# Substitutions in a minibinder against tryptophan 2,3-dioxygenase

The target is tryptophan 2,3-dioxygenase.

Target sequence: MSGGCPYFEKKHLLFKSKLLRNEEEADDSQKGINKASEGGIIYGDYLQLDKVVTAQVLQSELKGNKIHDEHLFIVTHQAYELWFKQILWELDSVREIFISGHVSTSESKSTLTNISIRAVCLFFFLN

Starting binder sequence: GHHLVESLAREFKRLAEKAEDGEDDEVVMFELIMFILKLLVLIREILDDDDDDDDDDDDEDELEVLIKLLIVAIDLLEELWRRRQRRRVRQ

In silico complex, binder last:
């Protein structure tokens, strides 16, 4: 998979750096003033990770004969479905532009450029 | 030109036939995504050229066909994605 998108790689690094700074600020708040609730949304609540990371239910385990590799199958397909949904989310915006008939405006052309770049990057990420 | 639009229409027809034959796996969806990206690149190129010279009626006819094809291709991709949600998992 040597075709990774540099745009995603840079954005991932920036997000990771921002997350680490927020965790350091939260750790200091126990000694000072209770300000965590005003500083934003907790990462796990924002992403609803309790729903995301508990959605792997193995059919083999429910049947009493757990197959270890079933978890990887589920996680891999859940990732595909999320990326398909993201691609359709971007393409919904494209469809709206063309249905509206406002395709030649500079605003519409800028939106098409951004969406096409994202769609190309998502395609390379999925491969 | 005219040959490019005909070629794209034939390619879409083949993808739609694959989808109808019950090939609703990841391969058909990836092929359709690639087709949609190709259309987006072509449309953007035409829109950029129209900014420099906007008197060519042939470019507007090609653009209209490409846009219609794009919308139909996006509709098909969404239909395939929703169909996957109801697919039974094989043993």

All structures and binding outcomes described here are computed predictions, not measurements.

## 1. L40->Q and E78->Y

In the starting binder, the current lead, L40 on helix 2 grazes target L91 and V94, while E78 on helix 3 pairs with target R95. Substituting L40->Q and E78->Y is predicted to destabilize the complex. Q40 meets target S116 and Y78 meets L88. A polar amide may suit these greasy surroundings poorly, though neither substitution is isolated.

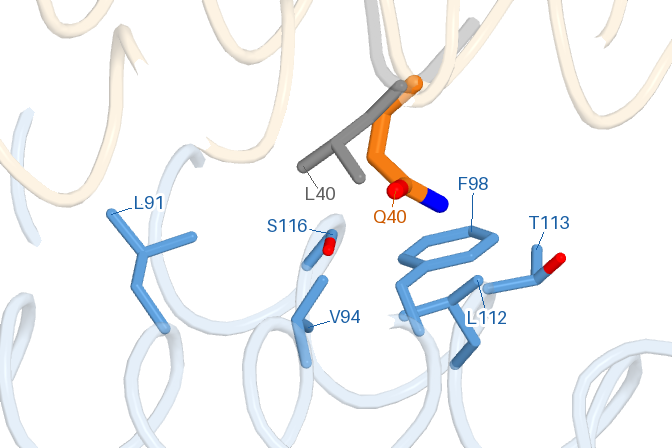
L40->Q near target L91, V94 and S116, with the old side chain gray, the new one orange and target residues blue. These views use one predicted model apiece and draw its polar contacts as dashes; some don't hold up in repeat predictions, and the text doesn't count them.

## 2. I33->K and R44->Y

Binder I33 rests on target F84 and I87, and R44 on L112. With I33->K and R44->Y, predicted stability is essentially unchanged. K33 lies against target F84 and F123 and hydrogen-bonds to N127, perhaps offsetting the lost I87 contact. Y44 only brushes target T113.

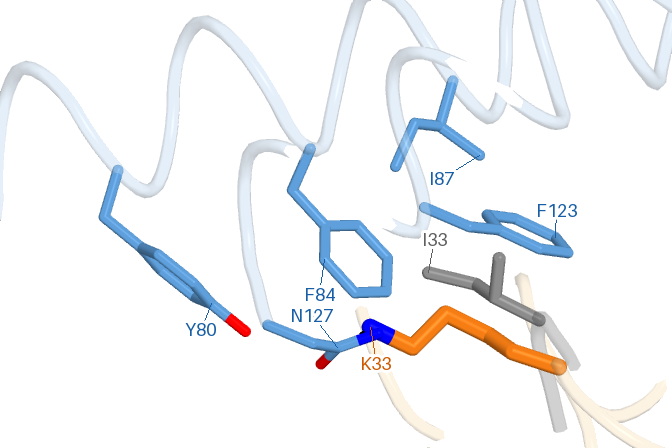
I33->K beside target F84, I87, F123 and N127.

## 3. L37->W and I74->F

This mutant enlarges binder L37, which touches target A119, and I74, which touches L91 and R95. The pair L37->W and I74->F is predicted to weaken the complex. W37 shifts to target V120, and F74 additionally reaches L88 and D92. Despite the added contacts, the rings may be too bulky between closely packed helices.

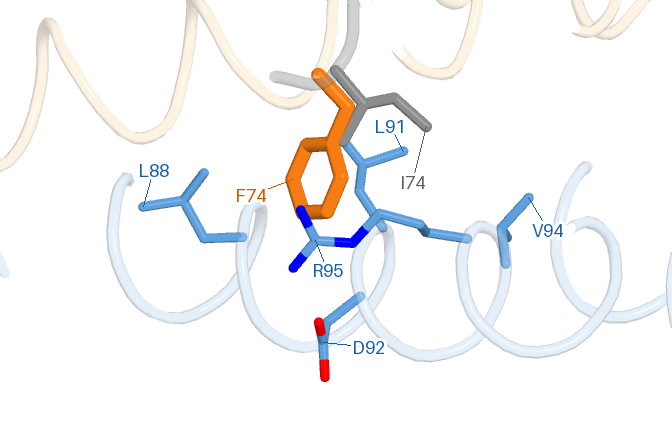
I74->F among target L88, L91, D92 and R95.

## 4. R44->I, E78->K and W81->L

Binder R44 contacts target L112, E78 pairs with R95, and W81 covers F84, K85 and L88 while hydrogen-bonding to E81. Combining R44->I, E78->K and W81->L makes little predicted difference. I44 retains target L112, K78 switches its salt bridge to D92, and L81 keeps F84 and L88. The adjacent, opposite charges of target D92 and R95 apparently accommodate either sign.

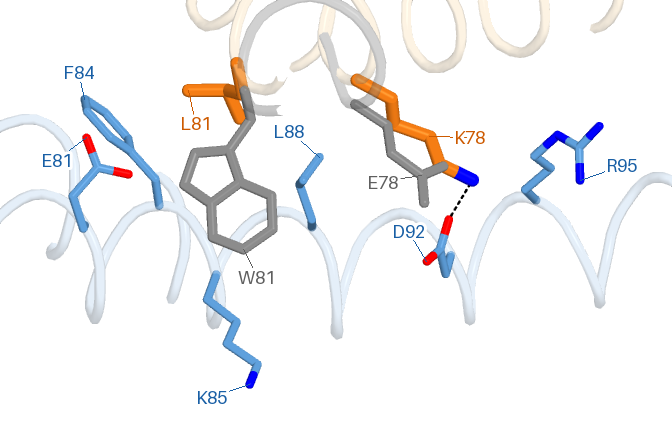
W81->L and E78->K facing target F84, L88, D92 and R95.

## 5. I36->V, I67->F and E78->L

Binder I36 sits on target L91, I67 on F98, and E78 against R95. Together, I36->V, I67->F and E78->L are predicted to destabilize the complex severely. V36 keeps target L91, F67 adds V103, and L78 trades its salt bridge for L88. Crowding by F67 or a greasy side chain beside two charges could be responsible, but the contacts do not explain so large a loss.

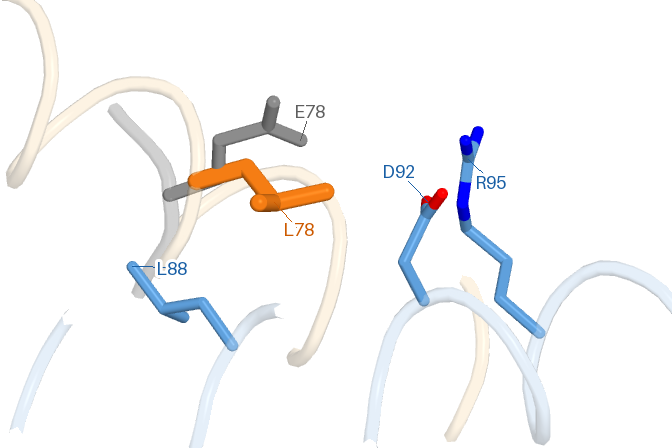
E78->L near target L88, D92 and R95.

## 6. M34->E and R84->Y

Binder M34 lies on target F123, and binder R84 forms a salt bridge with target E81. The substitutions M34->E and R84->Y leave predicted stability about the same. Both new residues merely skim the target, suggesting that neither original contact is essential.

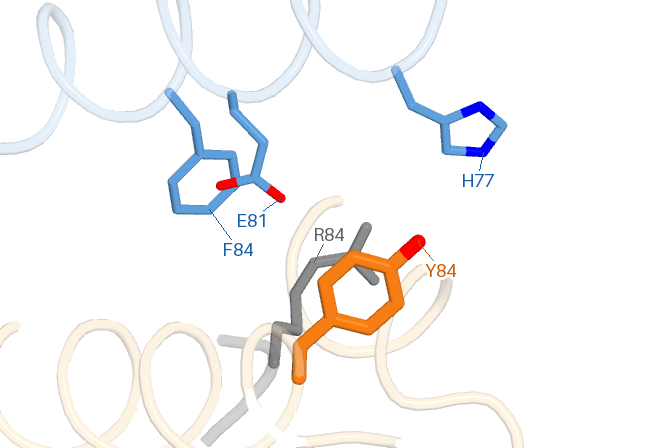
R84->Y beside target H77 and E81.

## 7. I74->M and E78->S

Binder I74 and E78 both meet target R95, and I74 also touches L91. Introducing I74->M and E78->S has no clear predicted effect. Flexible M74 preserves both contacts, while S78 scarcely reaches the target. The salt bridge at binder position 78 therefore seems dispensable.

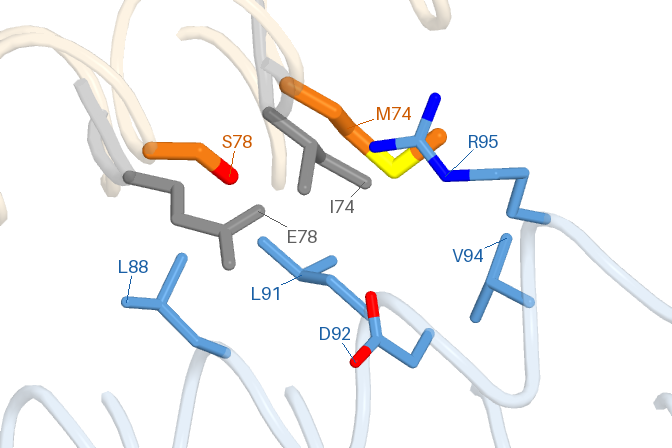
I74->M and E78->S opposite target L88, L91 and R95.

## 8. F30->M and R44->I

On helix 2, binder F30 contacts target F123 and L126, and R44 contacts L112. The mutant carrying F30->M and R44->I is predicted to stabilize the complex and becomes the current lead. M30 adds target F84, I44 keeps L112, and binder I33 and L40 gain contacts. Pliable methionine may let the helix settle more closely. R44->I brought no net gain in mutant 4, which hints at M30 without isolating it.

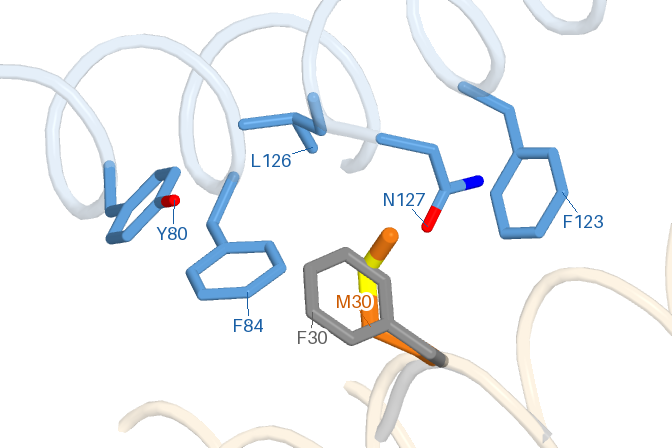
F30->M among target F84, F123 and L126.

## 9. D48->N and I74->V

In the new lead, binder D48 grazes target K109, and I74 touches L91 and R95. Predicted stability holds steady with D48->N and I74->V. Both positions keep their partners, so the charge at 48 appears unimportant and a smaller aliphatic residue seems sufficient at 74.

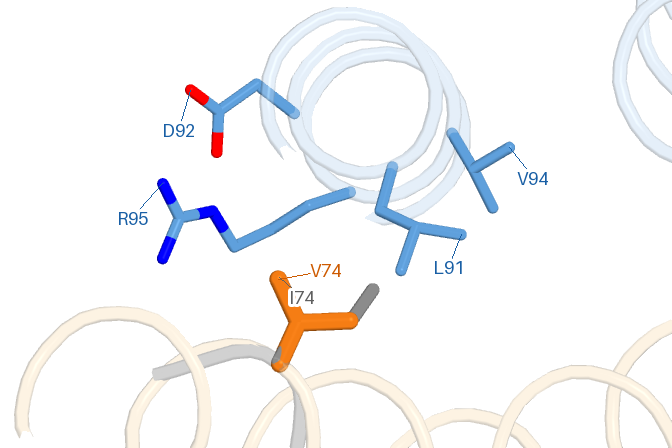
I74->V against target L91 and R95.

## 10. I33->Q, I43->V and E78->R

Binder I33 contacts target F84, I87 and F123, I43 contacts F98, and E78 pairs with R95. The set I33->Q, I43->V and E78->R is predicted to be neutral. Q33 loses only target I87, V43 retains F98, and R78 pairs with D92. As with lysine, the carbon stem of glutamine may supply enough packing at position 33.

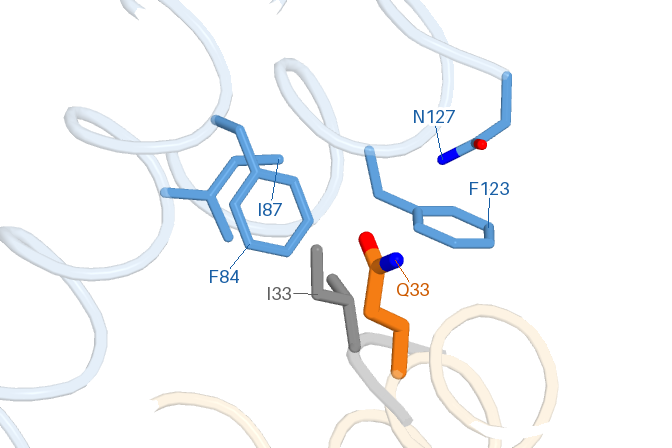
I33->Q near target F84, I87 and F123.

## 11. L40->V, D75->E and R84->Y

Binder L40 now touches target V94, F98 and S116, while D75 and R84 pair with target R95 and E81, respectively. A less stable complex is predicted for L40->V, D75->E and R84->Y. Both salt bridges vanish, and V40 contacts only target L112. Since R84->Y was tolerated earlier, valine's shorter reach is a plausible cause.

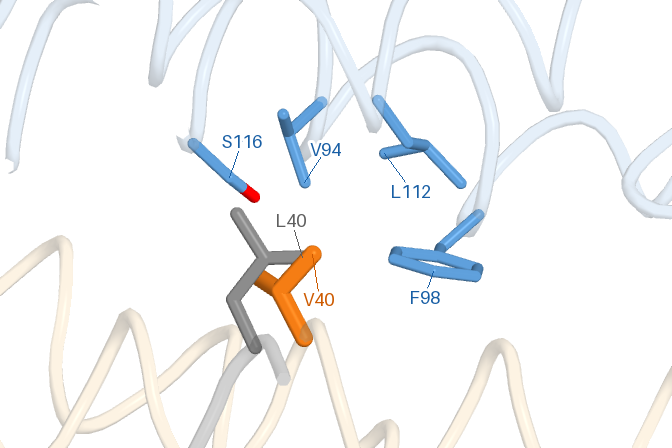
L40->V with target V94, F98, L112 and S116.

## 12. E26->R and D75->E

Binder E26 leans on target Y80, and D75 pairs with R95. Making E26->R and D75->E neither stabilizes nor destabilizes the predicted complex appreciably. R26 still meets target Y80, suggesting that packing matters more than charge there. E75 again gives up the salt bridge, and its tolerance here strengthens the suspicion of V40 in the previous mutant.

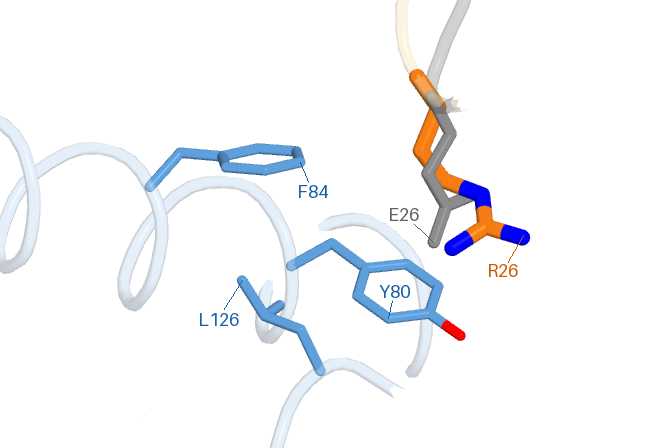
E26->R beside target Y80.

## 13. L40->W, L70->F and Q91->E

Binder L40 and L70 share target F98, with L40 also touching V94 and S116, while Q91 in the binder's tail brushes K63. Applying L40->W, L70->F and Q91->E is predicted to destabilize the complex greatly. Both rings contact target V94, E91 has no steady partner, and binder L37 loses target A119 and V120. The added bulk may displace helix 2.

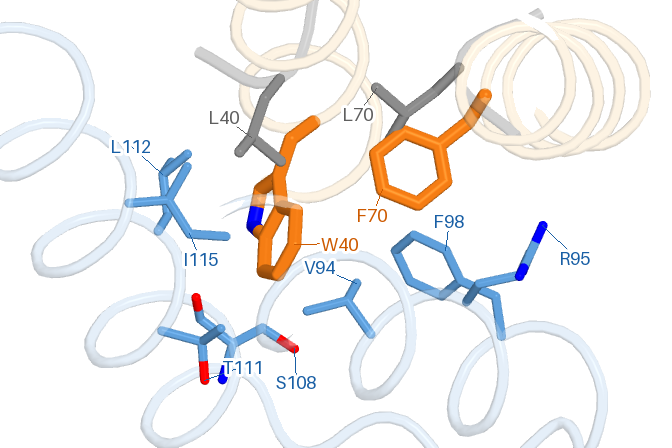
L40->W and L70->F around target V94, F98 and L112.

## 14. E26->F, M34->E and L70->H

Binder E26 touches target Y80, M34 touches F123, and L70 touches F98. The combination E26->F, M34->E and L70->H is predicted to stabilize the complex, and it replaces the current lead. F26 spans target Y80 and F84, E34 retains F123, and H70 adds V94. Aromatic packing by F26 is an attractive explanation, although the three substitutions share the credit.

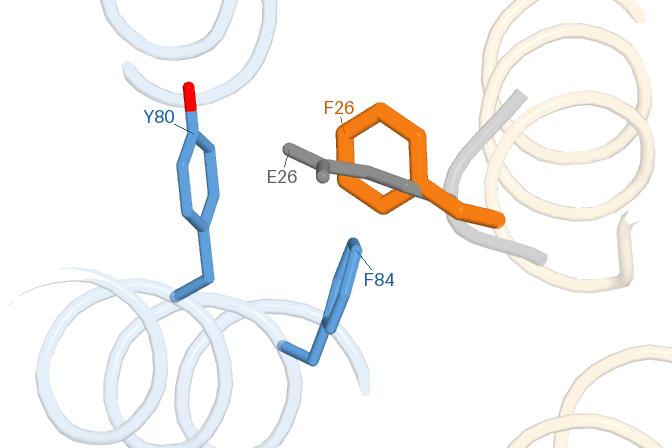
E26->F against target Y80 and F84.

## 15. E34->Y and I71->N

In this lead, binder E34 contacts target F123, and I71 contacts R95 and F98. Predicted stability falls with E34->Y and I71->N. Y34 keeps its partner, but N71 loses target F98. A small amide probably covers that ring less well than isoleucine, though the tyrosine may also contribute.

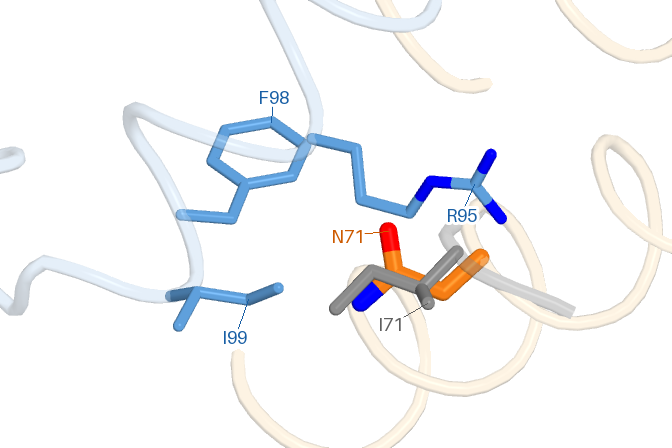
I71->N near target R95 and F98.

## 16. L37->V, I74->E and L77->I

Binder L37 spans target A119, V120 and F123, I74 meets L91 and R95, and L77 meets L88. The mutant with L37->V, I74->E and L77->I is predicted to destabilize the complex. V37 keeps only target A119, and I77 retains L88. E74 gains a salt bridge to target R95 and a hydrogen bond to the D92 backbone, but nears D92's negative charge. Lost packing and the cost of burying a carboxylate may outweigh those bonds.

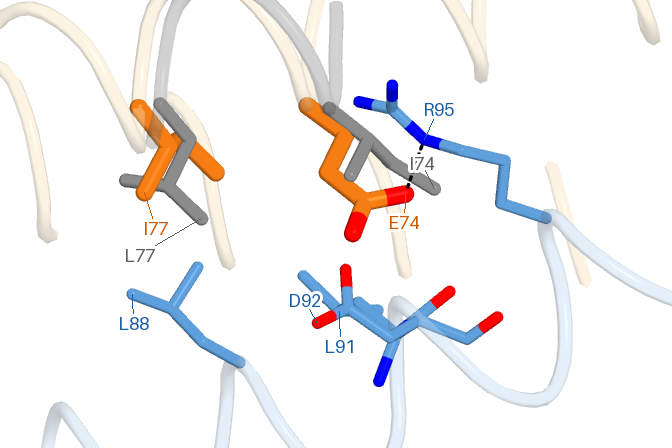
I74->E and L77->I opposite target L88, L91, D92 and R95.

## 17. H70->M and D75->A

Binder H70 lies against target V94 and F98, and D75 pairs with R95. The substitutions H70->M and D75->A are predicted to leave stability much as it is. M70 keeps both partners, so a ring seems unnecessary there. A75 forfeits the salt bridge, again at no evident cost.

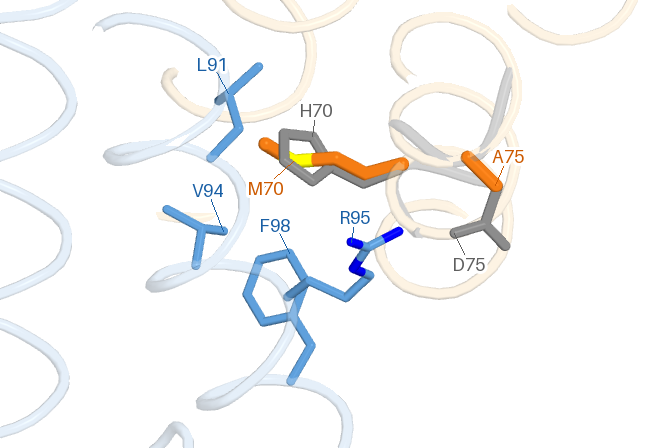
H70->M and D75->A near target V94, R95 and F98.

## 18. F26->L and L47->Y

Binder F26 covers target Y80 and F84, while L47 contacts V103 and K109, with a backbone hydrogen bond to the latter. For F26->L and L47->Y, the prediction is a sharp loss of stability. L26 loses target Y80, and Y47 adds S104 but loses the hydrogen bond. Disrupting both ends of helix 2's contact surface at once may account for the size of the drop.

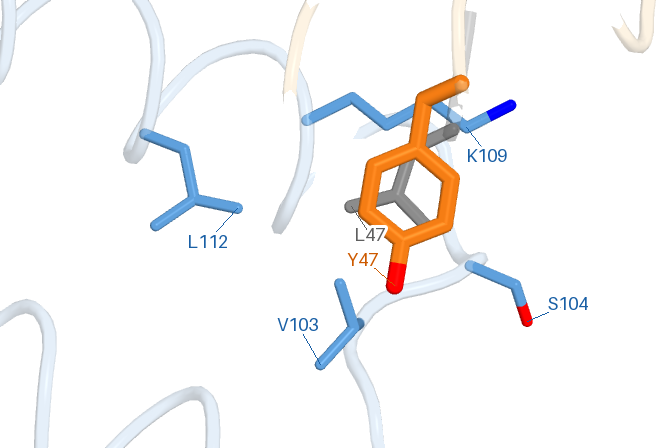
L47->Y beside target V103, S104 and K109.

## What the predictions favor

The best design overall is mutant 14, which carries E26->F, F30->M, M34->E, R44->I and L70->H. It is predicted to form a more stable complex than the starting binder, with a confidently modelled interface.

Final binder sequence: GHHLVESLAREFKRLAEKAEDGEDDFVVMMELIEFILKLLVLIIEILDDDDDDDDDDDDEDELEVLIKLHIVAIDLLEELWRRRQRRRVRQ

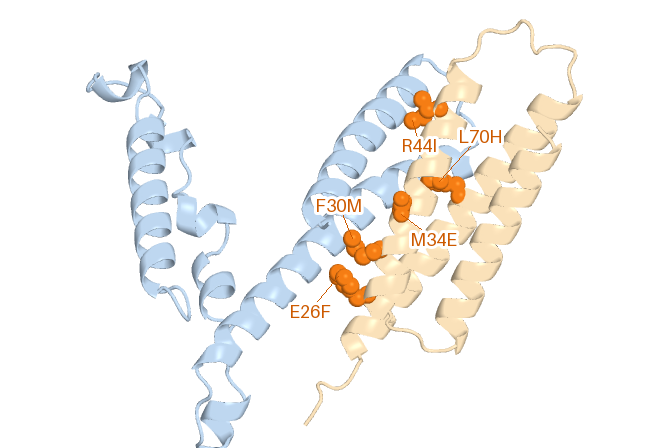
The final complex, with the target pale blue, the binder pale orange and side chains that differ from the start as orange spheres.

Because substitutions were always made in groups, preferences at single positions remain inferences. The predictions favor a continuous, mostly hydrophobic face on binder helix 2. Phenylalanine at 26 and methionine at 30 suit the aromatic patch of target Y80, F84 and F123. Leucine is preferred at 37 and 40, facing target A119, V120, V94 and S116, since every replacement, larger or smaller, occurs in a less stable predicted complex. Isoleucine at 44 and leucine at 47 cover target L112, V103 and K109.

On binder helix 3, the predictions favor isoleucine at 67 and 71 and histidine or methionine at 70, around target F98. Position 74 suits isoleucine, valine or methionine against target L91, and 81 accepts tryptophan or leucine over target F84 and L88. The salt bridges from binder 75, 78 and 84 each appear expendable, although 78 fares better with a charged or small polar residue than with leucine or tyrosine.

The changes to avoid are large rings at binder 37, 40, 47, 67 and 74, shorter side chains at 37 and 40, and polar replacements at 40, 71 and 74.